# Minibinder variants against the ribosomal silencing factor RsfS

The target was RsfS, a bacterial protein that binds the large ribosomal subunit and keeps it from joining the small one. Its site comprised several strands, a helical stretch and neighbouring loops, with a mix of aromatic, aliphatic and charged side chains.

Target sequence: MSLHEDEKIKRTVEILQDKKGLDITLLDLRKLTDTSDYFLLSTGTSEQHVRSLAGEVRDKLAEIGEKPWHVEGADSGRWILLDYVHFVVHIFRQEARDFYALERLWGDAERTEFEDRWESETETETEEETSFEFSQF

Starting minibinder, 92 residues: MKKEEIFKALEEFERTGSKESFKRIIELLKEVASPKQKEIIEEVLRDFEKKNGKFHLLFIIQLLLKVFSELGFSQEEIKEISKIFRKVYESQ

Predicted structure:
Amino acid sequence: MSLHEDEKIKRTVEILQDKKGLDITLLDLRKLTDTSDYFLLSTGTSEQHVRSLAGEVRDKLAEIGEKPWHVEGADSGRWILLDYVHFVVHIFRQEARDFYALERLWGDAERTEFEDRWESETETETEEETSFEFSQF
Amino acid sequence: MKKEEIFKALEEFERTGSKESFKRIIELLKEVASPKQKEIIEEVLRDFEKKNGKFHLLFIIQLLLKVFSELGFSQEEIKEISKIFRKVYESQ
């Protein structure tokens, strides 16, 4: 496995986190199939959000010279797939994610779950609606 | 279930990539599928015909692999089936 593949996956996770993608999950398929090394899954809260997540991944990876070999479902907003050959990004609505159940299909894969990064546990200017701050902790 | 017959059809599909060999796989799956699984299979067939007998690679493959898994194919068998479908669609 090359360093560049790990870096691309890490970058993609950050893009999804920044755009509020939910339930970001990496499946390591290297022991299970020859067709792809990794699936990276995330969930959008609406069809528009699913399309936005996929678009941002495409745009930001294109800035570093990475274009998908294949794109499926771009117009649907229920399940969009970006195939970068050694890793494939899957963006779902929740009901589609549950129905297709890729995690169960590939249940033997090693999995990694990512969380949103918090900008701060402290006071934030975007939370001025509260009368006090929590950021001093 | 007739796994040997299904794998024979998969081998023919691997060799030819033809609409006929794909439809043979579909017919064999429908013989053993539940009503819910048949709905998934018909969705796959409709998309296949709509795209003039070509697949979008991973979308359709994942639907079919879901059906194979629910019919009790092992993880090793699913890996083999996945390779066959991927190979055919990379050659298109």

All structures were modelled, and every outcome was a prediction drawn from them rather than a measurement. Each step made one replacement in the template, meaning the best design up to that point, and was compared with it.

Step 1. Q75R replaced a glutamine in binder helix 5. Its contacts were unknown, because the starting design could not be placed reliably on the target. The model expected binding to hold. The longer, positively charged side chain left the placement uncertain, and Q75 stayed.

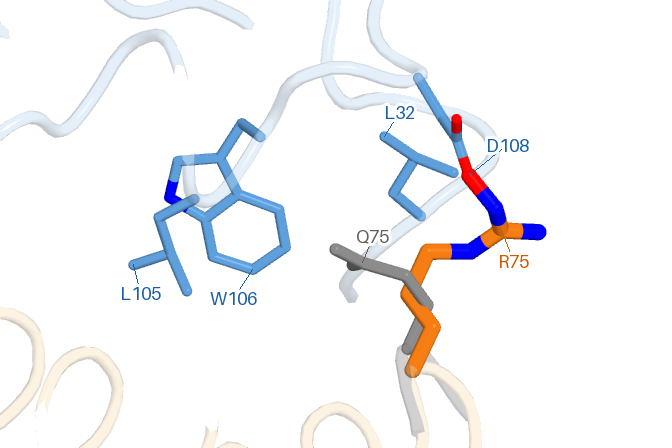
Binder replacement Q75R, with the old side chain in gray, the new one in orange, and target L32, L105, W106 and D108 in blue. Each close-up shows one of several predicted models, with close polar atoms joined by dashes; the text goes by what most predictions agree on, which may be fewer bonds.

Step 2. L58N put a polar amide in place of a leucine in binder helix 4, also without known partners. Compared with the template, it produced equivalent predicted binding. No dependable complex emerged, and the replacement was dropped.

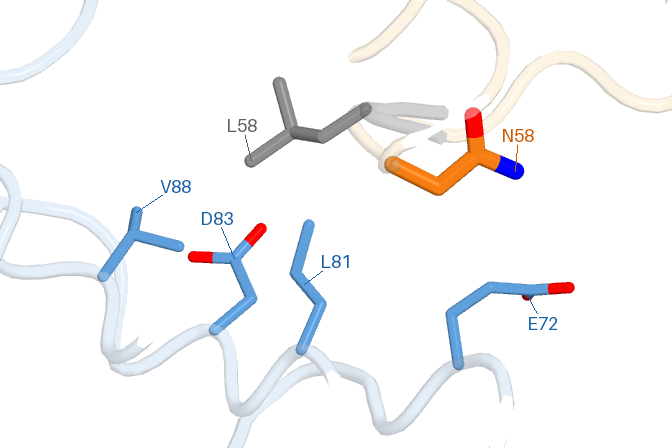
Binder replacement L58N with target E72, L81, D83 and V88.

Step 3. L57K gave a positive charge to the binder loop just before helix 4, where the leucine had no assignable contacts. The variant was expected to bind as well as the template. Its position on the target remained unresolved, and it was not kept.

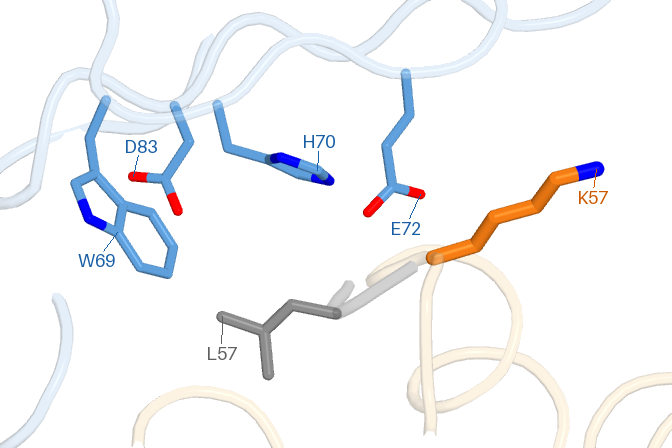
Binder replacement L57K with target W69, H70, E72 and D83.

Step 4. Q62Y exchanged a glutamine in binder helix 4, its partners undetermined, for an aromatic residue. The variant was predicted to associate as readily as the template. The ring did not settle the binder into a defined position, and Q62 remained.

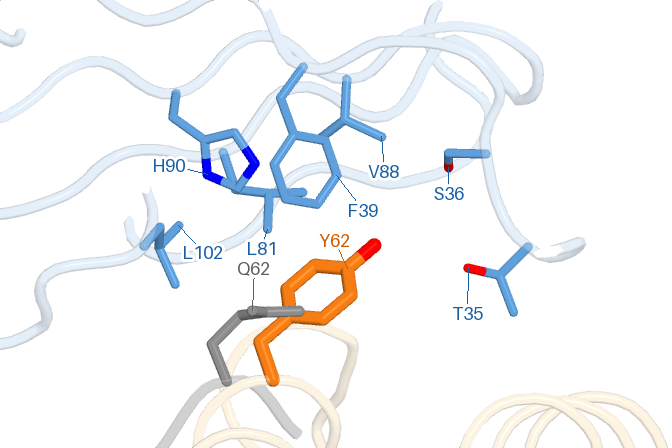
Binder replacement Q62Y with target residues including F39, L81, H90 and L102.

Step 5. L65D introduced an acid into binder helix 4, at a leucine with no established contacts. The modelled complex was likely no different in strength from the template's. With neither design reliably docked, the tie said little about what this position preferred, and L65 stayed.

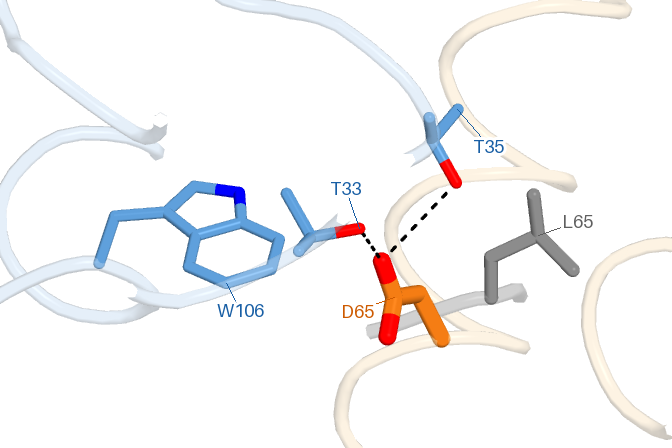
Binder replacement L65D, with the old binder laid onto the new pose, beside target T33, T35 and W106.

Step 6. K83N removed the charge of a lysine in binder helix 5 whose partners were unknown. Binding was expected to stay level. The placement was still doubtful with the shorter, neutral asparagine, and the template was unchanged.

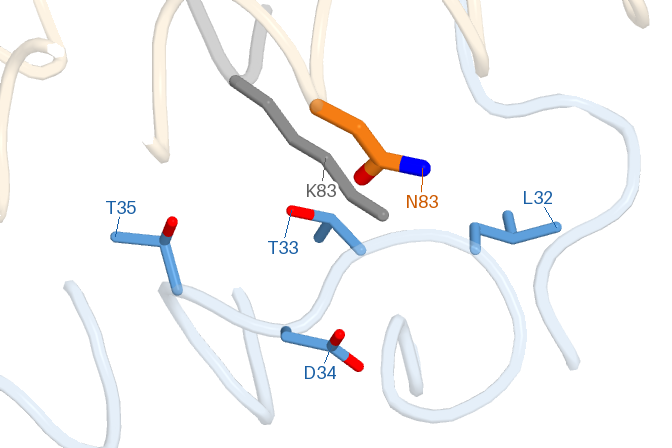
Binder replacement K83N with target L32, T33, D34 and T35.

Step 7. K83I swapped the same lysine for a branched hydrophobic residue. It produced looser predicted binding than the template and was dropped. There were no trustworthy contacts to explain this. Since asparagine had been tolerated, the position may have preferred a polar side chain, charged or not.

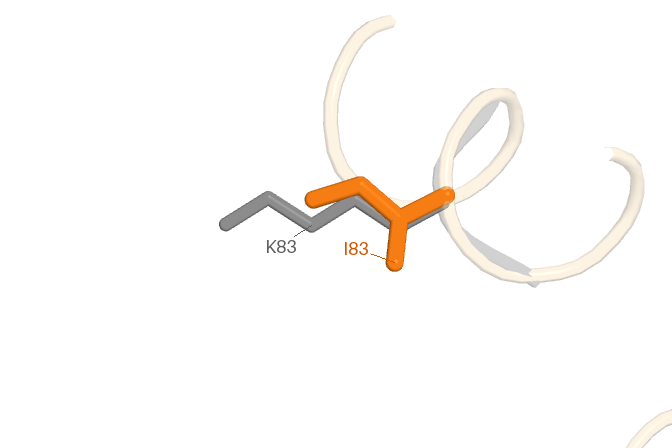
Binder replacement K83I, with the old binder laid onto the new pose and no target residue near enough to draw.

Step 8. L57S put a small hydroxyl side chain in place of the binder's loop leucine, whose contacts were still undefined. The variant was expected to bind more tightly, and it became the template. The binder now took up a well-defined position, with S57 hydrogen-bonded to E72 on a target strand. As lysine had not helped, an uncharged polar residue may have suited this loop best.

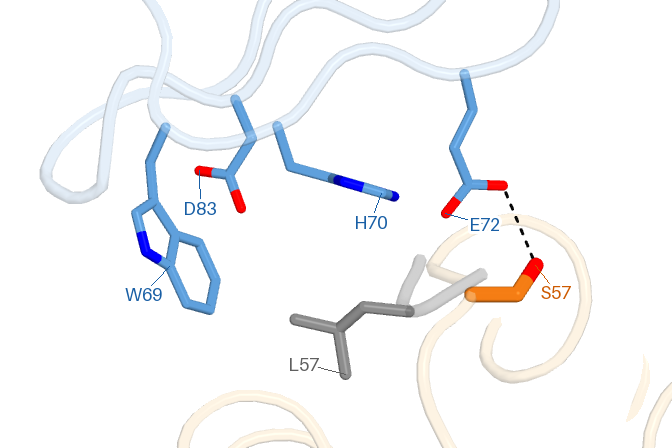
Binder replacement L57S with target W69, H70, E72 and D83.

Step 9. L58G removed a side chain in binder helix 4 that rested against target L81 and D83, while its backbone hydrogen-bonded to target E72. The variant was predicted to associate as readily as the template and was not adopted. Glycine lost the packing but kept the backbone bond, suggesting that the leucine side chain contributed little.

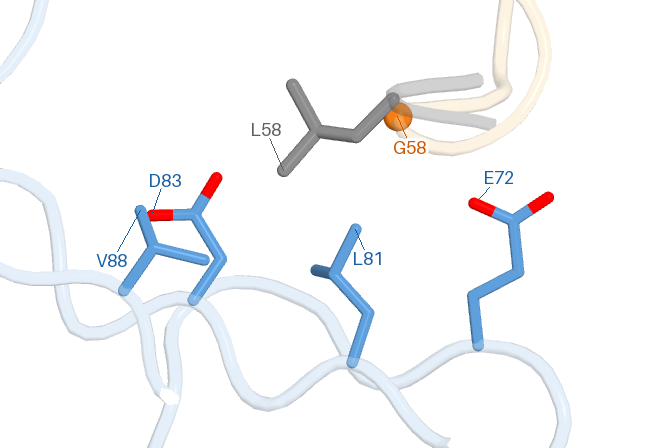
Binder replacement L58G with target E72, L81, D83 and V88.

Step 10. K36L replaced a lysine in binder helix 3 that had no lasting contact with the target. The modelled complex was likely looser than the template's, so K36 stayed. The variant could no longer be placed with confidence, a loss that the lysine's contacts did not explain.

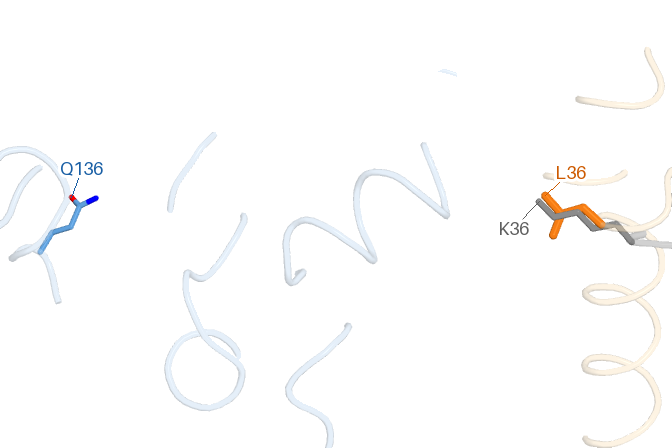
Binder replacement K36L with target Q136.

Step 11. Q62D shortened and charged a residue in binder helix 4 that lay against target F39, W79 and L102. The model expected binding to fall, and Q62 was retained. Again the binder lost its defined position. A carboxylate is costly to strip of water, so it probably suited this nonpolar patch less well than a neutral side chain did.

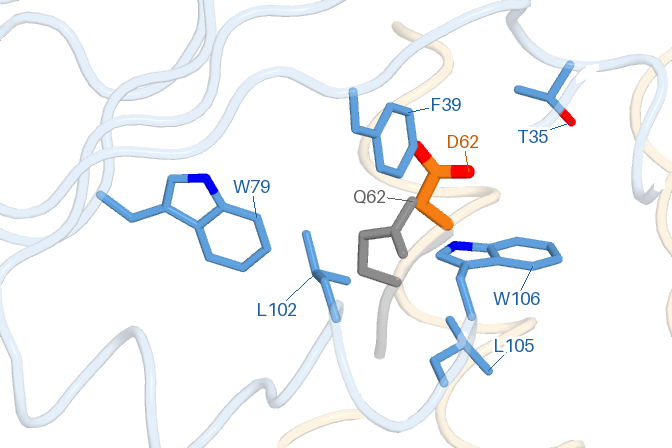
Binder replacement Q62D with target T35, F39, W79, L102, L105 and W106.

Step 12. S57Y put a large ring in place of the binder serine that hydrogen-bonded to target E72. It produced equivalent predicted binding, and the template kept serine. Tyrosine made no persistent contact, binder L58 and F59 lost their backbone bonds to E72, and L58 left target L81. In possible compensation, binder Q62 gained a hydrogen bond to target W106, and binder L63 met target W79. The serine's bond thus appeared dispensable, and the gain at step 8 may have owed something to simply trading leucine for a neutral, more polar residue.

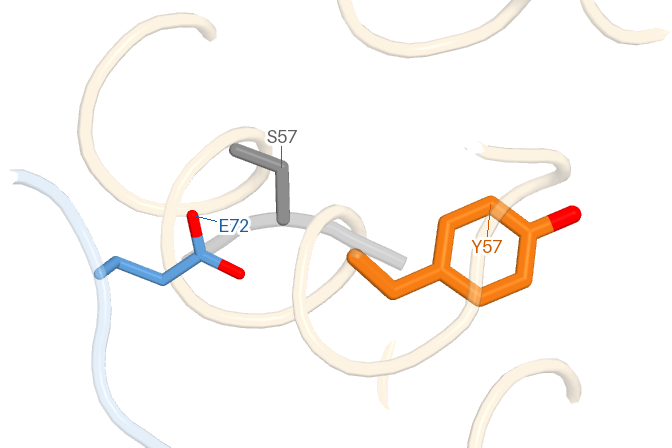
Binder replacement S57Y with target E72.

Step 13. K66V replaced a lysine in binder helix 4 that leaned on target F99 and hydrogen-bonded to its backbone. The variant was expected to bind more tightly than the template, and the replacement was carried forward with L57S. Valine packed against target Y100 and L105. Binder K36 took over the bond to the F99 backbone, binder E43 hydrogen-bonded to Y100, and binder L63 reached target W79, while binder Q62 lost touch with target L102. A compact nonpolar side chain plausibly fitted the target's helical stretch better and let binder helix 3 engage.

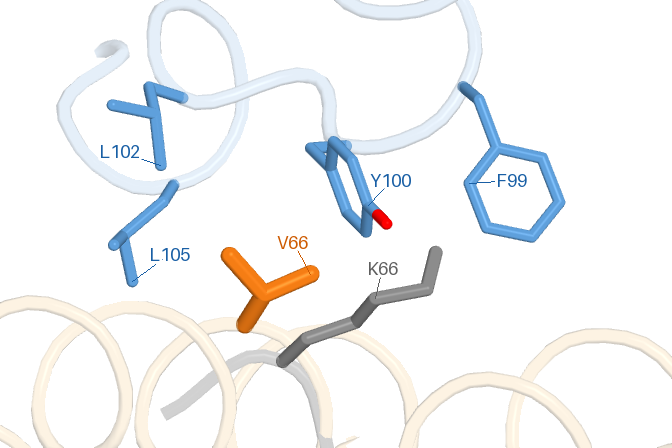
Binder replacement K66V with target F99, Y100, L102 and L105.

Step 14. F59M exchanged a rigid ring in binder helix 4 for a flexible nonpolar chain. The phenylalanine had touched target E72 and W79, with a backbone hydrogen bond to E72. The variant was predicted to associate far more readily and became the template. Methionine kept those contacts and added target I80 and L81, while binder E43 came to rest against target Y100. The unbranched chain probably followed the surface of the strands more closely than the ring could.

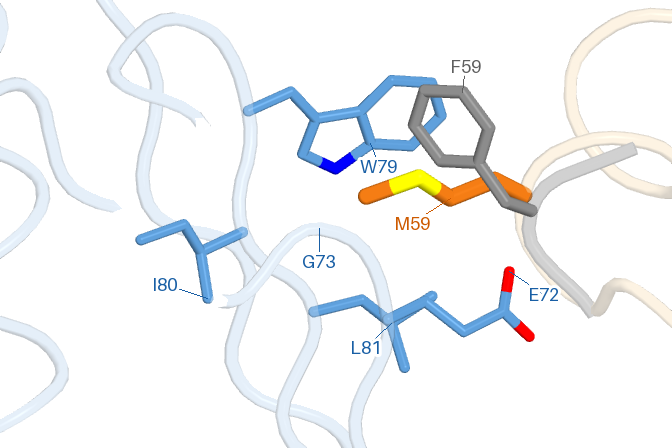
Binder replacement F59M with target E72, G73, W79, I80 and L81.

Step 15. V66W enlarged the valine in binder helix 4, which in this template touched target L105. The modelled complex was likely far looser, and V66 stayed. Tryptophan lay on target Y100 instead. Although binder L58 and Q62 picked up target V88 and L102, respectively, binder helix 3 lost much of its hold: K36 and E39 gave up their bond and packing with target F99, and I40 parted from Y100. The bulky ring may have wedged that helix away.

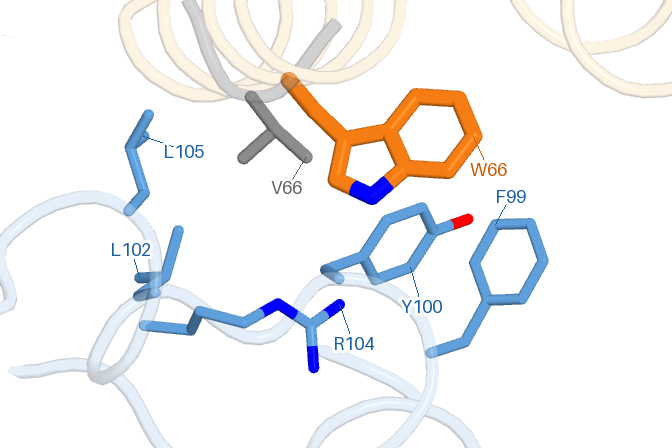
Binder replacement V66W with target F99, Y100, L102, R104 and L105.

Step 16. E43I replaced the glutamate in binder helix 3 that both touched and hydrogen-bonded to target Y100. The model expected binding to hold, and the template stood. Isoleucine kept the packing without the bond, which suggested that contact with the ring was enough here.

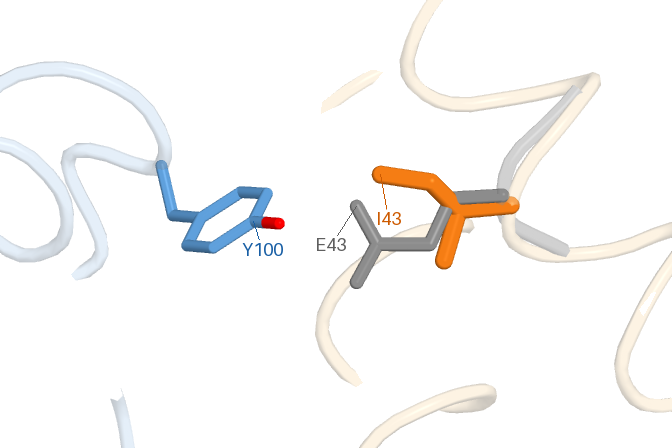
Binder replacement E43I with target Y100.

The best design overall was the template from step 14, L57S+F59M+K66V. It had a confidently modelled interface and was predicted to bind far better than the start.

Final sequence: MKKEEIFKALEEFERTGSKESFKRIIELLKEVASPKQKEIIEEVLRDFEKKNGKFHSLMIIQLLLVVFSELGFSQEEIKEISKIFRKVYESQ

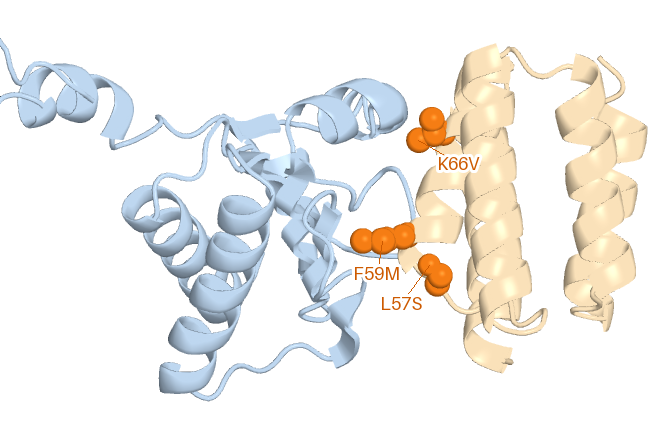
The whole final complex, with the target in pale blue, the binder in pale orange and the side chains that differ from the start as orange spheres.

Taken together, the predictions favored an interface built on binder helix 4 and the loop before it. Position 59 did best with flexible, nonpolar methionine against target W79, I80 and L81, and position 66 with compact valine against target L105. Position 57, beside target E72, suited a neutral hydroxyl-bearing residue, either serine or tyrosine. Position 62 did well with neutral glutamine near target F39 and W106.

On the flanks, binder K36, E39, I40 and E43 covered target F99 and Y100, while binder helix 5 made polar contacts with target T33, D34 and T35, including a salt bridge from K83 to D34. The binder's side chain at 58 and its hydrogen bond at 43 appeared optional. The predictions argued against an acid at 62, leucine at 36, isoleucine at 83 (tried only before the binder had a defined position) and, most strongly, the bulk of tryptophan at 66.